# Fitting a nanobody to a MoaD/ThiS family protein

The surface covered here is a helical stretch of a MoaD/ThiS family protein from an Anaerolineae bacterium, together with the loops and short piece of strand beside it. It mixes small and aliphatic side chains with charged ones. The binder is a 119-residue nanobody. All structures and binding effects below are model predictions, and none is an experimental finding.

Target sequence: MQRRHISDQFVVLERGCLMAAVEVRIPPQIARELGAQRWESIDADTVAGMVDALDLRYPGIAAQLLTPEGTPRAWINIFIDERDIRSLDGMATKLRPDLKVYIVPAIGGG

Starting nanobody: QVQLQESGGGLVQAGGSLRLSCAASGSTFSIKGMGWYRQAPGKLRELVAAITSNGLIIYADSVKGRFTISRDNAKNTVYLQMNSLKAEDTAVYYCNAYTVVGGIYDHYWGQGTQVTVSS

Backbone model:
């Protein structure tokens, strides 16, 4: 006999906006190394929050993307659609649902 | 440093429910996220659910719709409500806290609590 919990009307206290997550593209070398998908759906309100959420899913990914000071490593670029976050608010750049975020290696001087 | 105390594991029939708790103590102001990971015999440890300090929530696909993570900020405690349990959910469940101190990223792990789902 299956036993069911009394209620399915559980309220999620930490439920954020019910909007679609941002789509994050992971560099192929990092995705292979950590067993990650090339595209990950992440709920985040800033780029910094996005990296934190990624590191919770794949412990260690933040250290590959960021310096100890919390900025992107020199060999990592982060784009929102077509814009480098360095031309925006950097790691504090706000995200909204349906944005595509590209984490790409800085190949061949850029 | 961060210490984690897990509770709530046990034996339950398939279709049943359990609620896990994990209380954090120590240098809790540096915690940027907490979550639950599980490891079944012969498998790698995998993410189950996590919640960041700003309230973002992540679930593994295999538990979406069945498990709910929540947080009580006043107690530095996270909970995992596990409903509609299946035999494949049998594992040791580990609490994790993710911290950034002086720019250094660290993960702290609890001792684990066994969840066994009998069919």
């Amino acid at each position: 006999m299956q036993r069911r919990h009394i209620s399915d009307q559980f309220v999620v206290l930490e439920r954020g906006c019910l909007m679609a997550a941002v789509e994050v593209r992971i560099p192929p070398q990092i995705a292979r190394e950590l067993g990650a998908q090339r595209w990950e759906s992440i709920d985040a309100d800033t780029v910094a929050g996005m990296v934190d959420a990624l590191d919770l899913r794949y412990p260690g990914i933040a250290a590959q993307l960021l310096t100890p000071e919390g900025t992107p490593r020199a060999w990592i670029n982060i784009f929102i659609d077509e814009r480098d976050i360095r031309s925006l608010d950097g790691m504090a750049t706000k995200l909204r649902p349906d944005l595509k975020v590209y984490i790409v290696p800085a190949i061949g001087g850029g | 440093q961060v210490q984690l105390q897990e509770s709530g594991g046990g034996l339950v029939q398939a279709g049943g429910s359990l609620r896990l708790s994990c209380a954090a103590s120590g240098s809790t102001f540096s915690i940027k996220g907490m979550g639950w990971y599980r490891q079944a015999p012969g498998k790698l440890r995998e993410l189950v659910a996590a919640i960041t300090s700003n309230g973002l929530i992540i679930y593994a696909d295999s538990v979406k719709g069945r498990f709910t993570i929540s947080r009580d900020n006043a107690k530095n405690t996270v909970y995992l409500q596990m409903n509609s349990l299946k035999a494949e959910d049998t594992a040791v469940y580990y609490c994790n806290a993710y911290t950034v101190v002086g720019g250094i990223y660290d993960h702290y792990w609890g001792q684990g609590t066994q969840v066994t789902v009998s069919s």

Residues are numbered sequentially along each chain, not by an antibody scheme. Edits are always to the nanobody, and each mutant is built on and compared with the best design so far, called the working design.

## 1. G55H and H107I

The first mutant puts histidine in place of a CDR2 glycine and isoleucine in place of a CDR3 histidine. The starting nanobody cannot be placed reliably on the target, so neither original residue has known partners.

Predicted binding is reduced, and both edits are dropped. The mutant's position is just as uncertain, leaving no contacts to explain the loss.

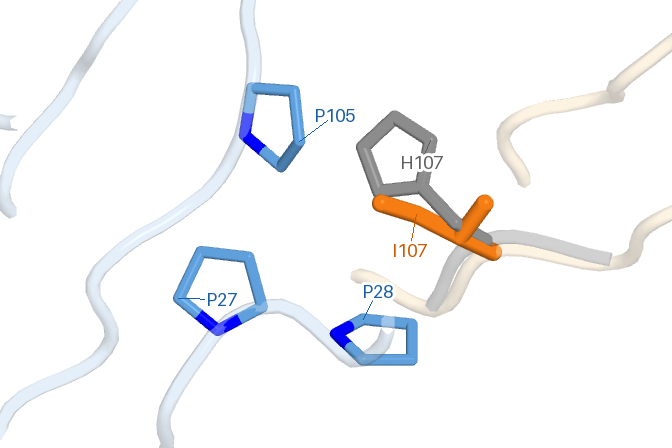
H107I near target P27, P28 and P105, with the old binder laid onto the new pose; the old side chain is gray, the new one orange and target residues blue. In every panel, a dashed line is a polar contact in that particular model; a bond that most other predictions lack is treated as absent in the text.

## 2. H107S

The same CDR3 histidine, with no established contacts, becomes a small, polar serine.

This edit alone reduces predicted binding. No dependable pose emerges, but the result suggests that a short hydroxyl side chain cannot stand in for the imidazole ring.

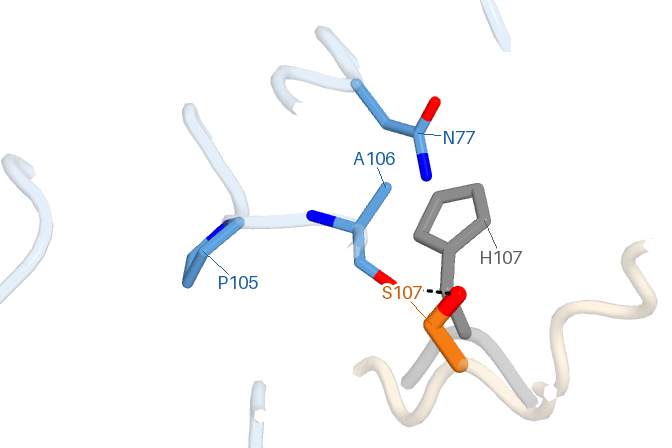
H107S with target N77, P105 and A106, the old binder laid onto the new pose.

## 3. T52Y and Y98R

A CDR2 threonine grows into tyrosine, while a CDR3 tyrosine gives way to positively charged arginine. Neither has a defined partner in the starting design.

The pair is set aside because predicted binding is reduced. With the complex still unresolved, the added bulk cannot be separated from the added charge.

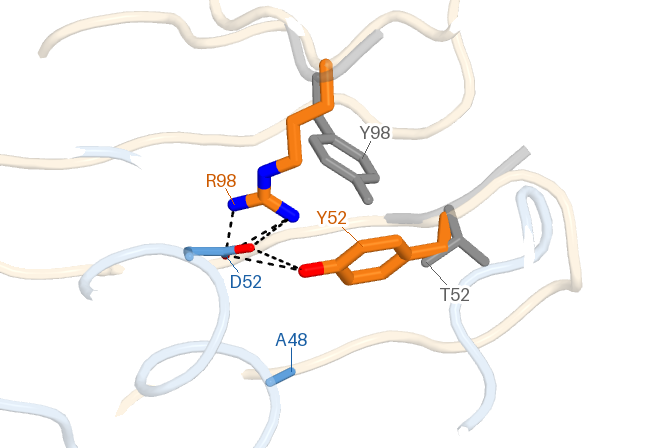
Y98R and T52Y with target A48 and D52, the old binder laid onto the new pose.

## 4. H107F

Phenylalanine keeps a flat ring at nanobody position 107 but removes its ability to form hydrogen bonds. The histidine's partners remain unknown.

Predicted binding is reduced here too, with no trustworthy placement. Since serine and phenylalanine each fall short alone, histidine may be useful for being both a ring and polar. It stays.

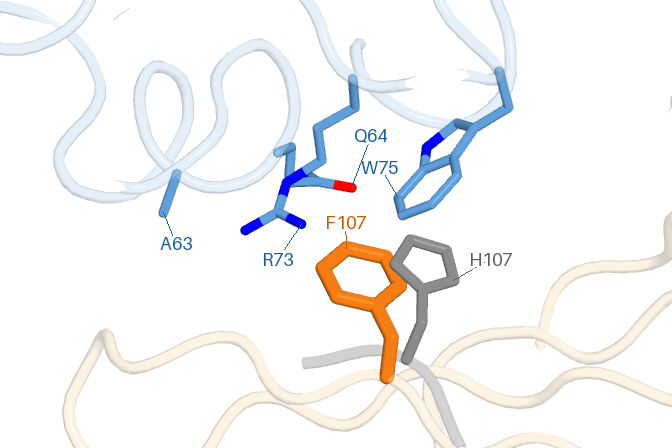
H107F with target A63, Q64, R73 and W75, the old binder laid onto the new pose.

## 5. G33V and Y59W

Both edits add bulk, a branched valine in CDR1 and a tryptophan in CDR2, at positions whose contacts are undetermined.

The mutant shows reduced predicted binding and is discarded. It settles into no clear orientation, so the structure offers no reason.

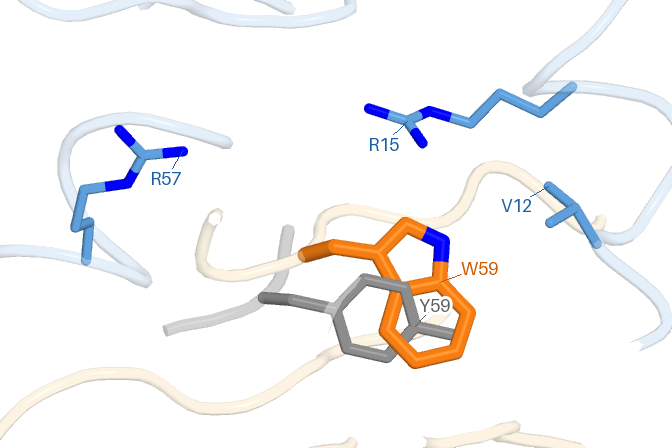
Y59W with target V12, R15 and R57.

## 6. G103K

A CDR3 glycine with no assigned contacts becomes a long, positive lysine.

Predicted binding is reduced, and the pose remains uncertain. Glycine permits backbone angles that other residues resist, so the loop may need that freedom. The starting sequence is still the working design.

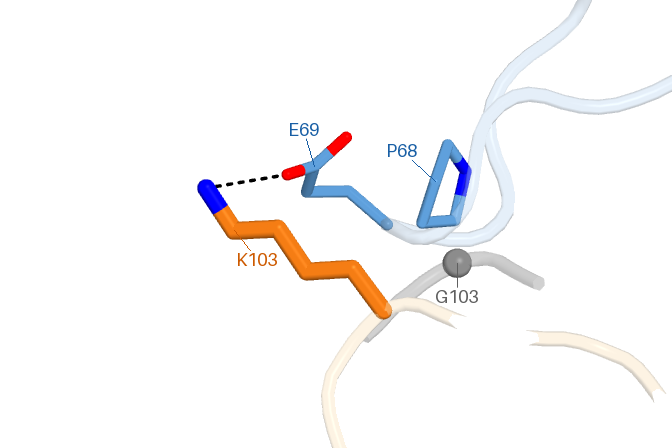
G103K with target P68 and E69, the old binder laid onto the new pose.

## 7. I58L and V101L

Two side chains branched next to the backbone, one in CDR2 and one in CDR3, become leucine. Neither has known target neighbours beforehand.

Predicted binding is improved, and this mutant becomes the working design. The nanobody now has a credible pose, with its L58 resting against A53 and L56 of the target helix, while its L101 makes no consistent contact. Leucine branches farther out than isoleucine and may fit that nonpolar patch better. The edits come together, however, and an indirect effect of L101 on CDR3 remains possible.

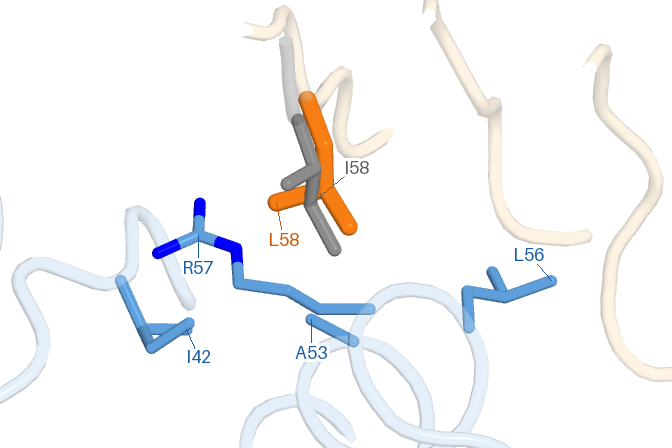
I58L with target I42, A53, L56 and R57.

## 8. L56A and Y105F

The nanobody's L56, which lies against target D43 and A44, is trimmed to alanine. Its Y105 loses the hydroxyl; that residue covers target A62, A63 and L66 and hydrogen-bonds to the backbone of T67.

Predicted binding is sharply reduced and the pose becomes unreliable, so neither edit is kept. Losing the tyrosine's hydrogen bond is a plausible cause, though the alanine may contribute.

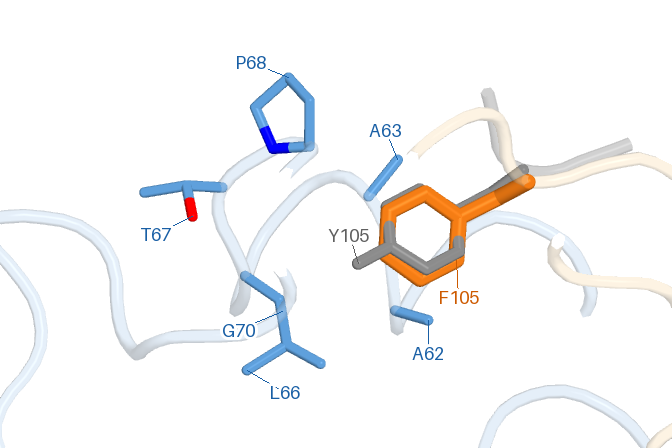
Y105F with target A62, A63, L66, T67, P68 and G70.

## 9. N54D and G103R

CDR2 gains a negative charge at N54, which has no stable contact with the target. CDR3 gains arginine at G103, which only grazes target P68.

The result is a large reduction in predicted binding, and both are dropped. The model can no longer place the nanobody with confidence. Because lysine alone is also unfavorable at 103, suspicion leans toward the loss of glycine, but this pair cannot settle it.

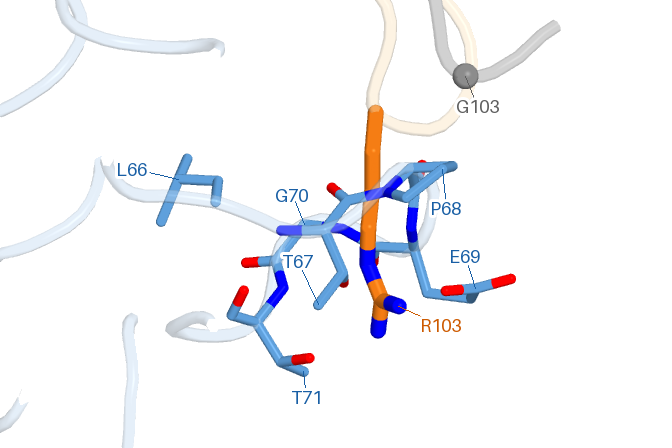
G103R with target L66 through T71, the variant laid onto the earlier design's pose.

## 10. L56I and G103D

The nanobody leucine against target D43 and A44 becomes its isomer, and the glycine brushing target P68 becomes aspartate.

Predicted binding is greatly reduced, with no dependable pose, and the working design stands. Both positive and negative side chains at 103 have now accompanied losses, which points more to space or loop shape than to charge. The isoleucine's share is unknown.

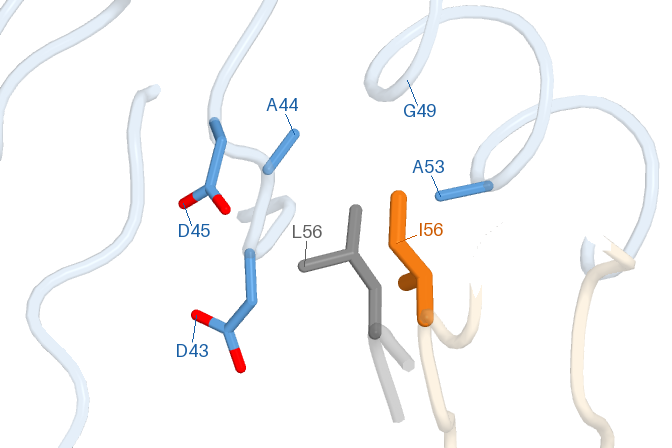
L56I with target D43, A44, D45, G49 and A53.

## 11. V100H

A CDR3 valine that makes no lasting target contact is replaced by histidine.

Predicted binding is greatly improved, and H100 joins the working design. The pose shifts, and the histidine forms a hydrogen bond to the backbone of target P68. Proline has no amide hydrogen, but its carbonyl can accept a bond that valine's side chain cannot donate. The gain belongs to this single edit, probably through that added hold on the target loop and the accompanying shift.

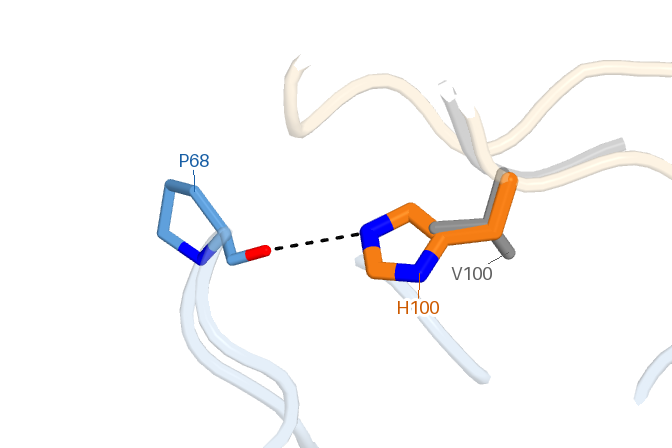
V100H with target P68.

## 12. N54D and L56G

In the current pose, the nanobody's N54 skims target D45 and G49, while its L56 presses against target D43, A44 and G49. The first becomes aspartate and the second loses its side chain.

Together they bring a large improvement in predicted binding, and both are carried forward. D54 lightly contacts target M19, D45, T46 and G49, and G56 just reaches target M19 and D43. The pose shifts again, bringing the nanobody's T52 against target A53. Target D52 loses its salt bridge with nanobody K32 and its hydrogen bond with nanobody Y98.

These contacts alone do not explain the gain. Glycine may let CDR2 turn or settle in a way that leucine prevents, but neither edit is isolated. The return of N54D, after its part in mutant 9, shows that a losing pair does not rule out each member.

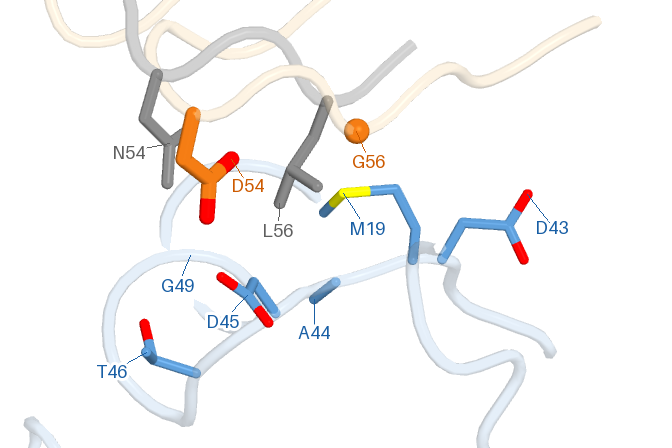
L56G and N54D with target M19, D43, A44, D45, T46 and G49.

## 13. I57P and Y105D

Proline replaces a CDR2 isoleucine that has only marginal contact with target D43. Aspartate replaces the tyrosine that covers target A62, A63 and L66 and bonds to the T67 backbone.

Predicted binding is heavily reduced and the pose is no longer secure, so the pair is rejected. A short, charged side chain is probably a poor match for that nonpolar patch, and proline could also distort CDR2.

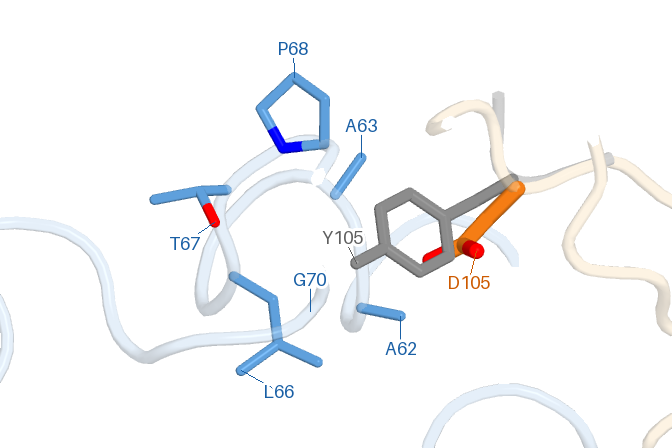
Y105D with target A62, A63, L66, T67, P68 and G70, the variant laid onto the earlier design's pose.

## 14. G33M and Y98N

The nanobody's G33, in glancing contact with target L56, becomes methionine. Its Y98, which lies across target D52, D55 and L56, shrinks to asparagine.

The mutant is discarded, with predicted binding much reduced. It adopts a different pose, in which M33 sits against target L56 and N98 retains only a faint contact with target D55. The methionine apparently does not make up for the ring's broad coverage of the helix, or may itself displace the nanobody.

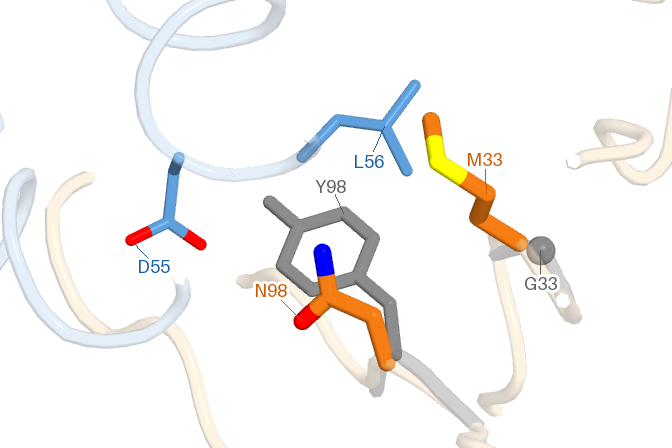
Y98N and G33M with target D55 and L56, the old binder laid onto the new pose.

## 15. D54F

The CDR2 aspartate, loosely touching target M19, D45, T46 and G49, becomes a large, nonpolar phenylalanine.

Predicted binding is essentially unchanged, and the working design keeps D54. The ring only brushes target M19 and D45. That such different side chains perform alike suggests a peripheral position, and hints that G56 matters more than the added charge in mutant 12.

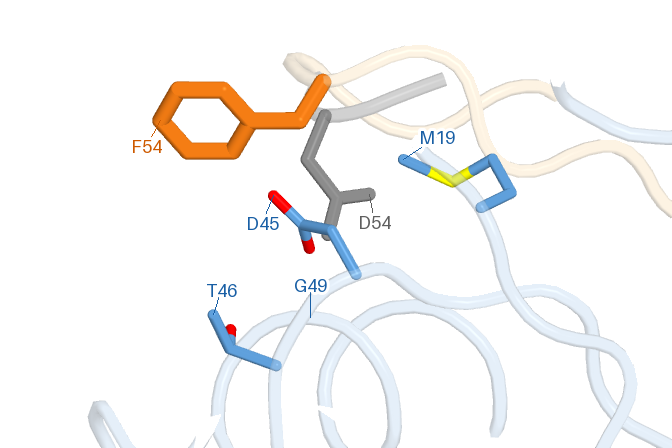
D54F with target M19, D45, T46 and G49.

## 16. D54L and G103L

Leucine replaces both that lightly engaged aspartate and the CDR3 glycine at the edge of target P68.

A steep reduction in predicted binding follows, with no reliable placement, and both edits are dropped. Position 54 tolerates phenylalanine, whereas every mutant lacking G103 has lost ground, so the glycine is the likelier cause.

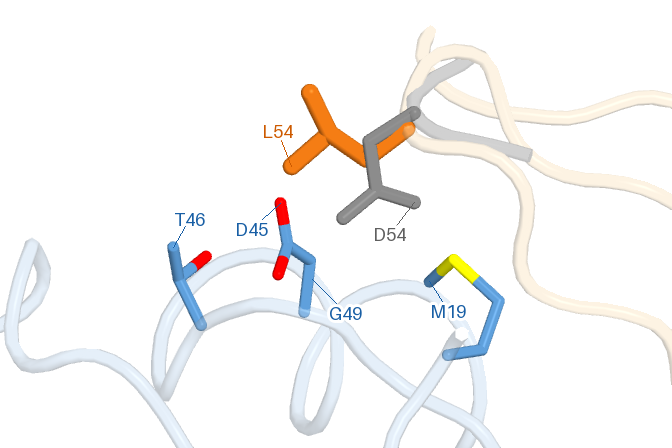
D54L with target M19, D45, T46 and G49, the variant laid onto the earlier design's pose.

## 17. G55A and G56M

Two adjacent CDR2 glycines gain side chains. Beforehand, both sit just within reach of target M19, and G56 also grazes target D43.

Predicted binding is greatly reduced, and the glycines stay. In a shifted pose, A55 brushes target R15 and M56 lies against target D43, A44 and D45, while the nanobody's T52 loses its packing with target D52. Filling this edge may pull CDR2 out of its better fit on the helix, though either edit could be responsible.

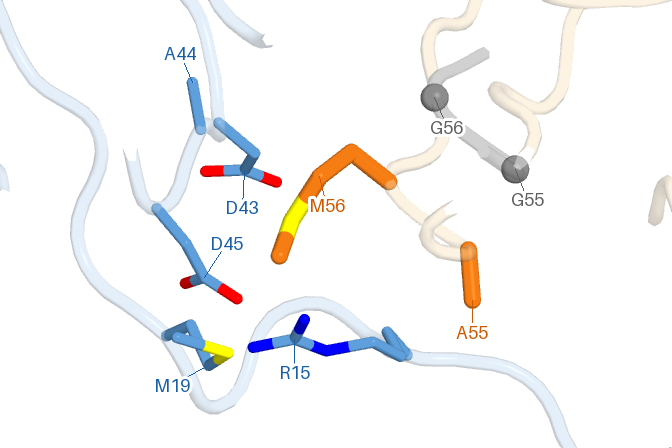
G56M and G55A with target R15, M19, D43, A44 and D45.

## The resulting design

The best design overall is mutant 12, carrying N54D, L56G, I58L, V100H and V101L. Its predicted binding is greatly improved over the start, and its interface is modelled with confidence.

Final nanobody: QVQLQESGGGLVQAGGSLRLSCAASGSTFSIKGMGWYRQAPGKLRELVAAITSDGGILYADSVKGRFTISRDNAKNTVYLQMNSLKAEDTAVYYCNAYTHLGGIYDHYWGQGTQVTVSS

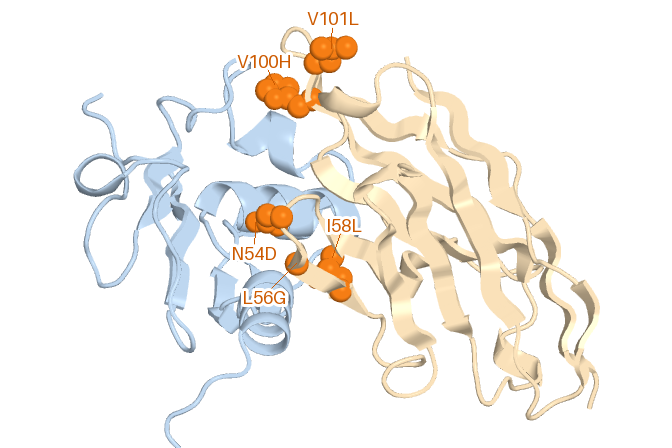
The whole final complex, with the target pale blue, the binder pale orange and side chains that differ from the start as orange spheres.

## What this target wants from a binder

The predictions favor close coverage of the target helix from D52 to R57. Nanobody K32, T52 and Y98 meet target D52, T52 and L58 meet target A53, and A50 and Y98 meet target L56. The framework takes part too: its Y37 hydrogen-bonds to the backbone of target L56, and its L47 lies against target R57. This suggests keeping a broad ring at nanobody position 98, compact residues at 50 and 52, and leucine at 58.

In CDR3, the predictions favor rings that can also form hydrogen bonds. H100 bonds to the backbone of target P68. Y105 covers target A62, A63 and L66 while bonding to the T67 backbone. H107 bonds to target D55 and rests on P59, which may explain why neither serine nor phenylalanine replaces it. Single edits support the two histidines, while the evidence for the tyrosines comes from pairs.

The predictions argue against adding side chains at nanobody G103 and, less directly, at G33, G55 and G56. Position 54 appears permissive. Extra bulk toward the target's acidic D43 to D45 edge is best avoided if it disturbs the fit on the helix.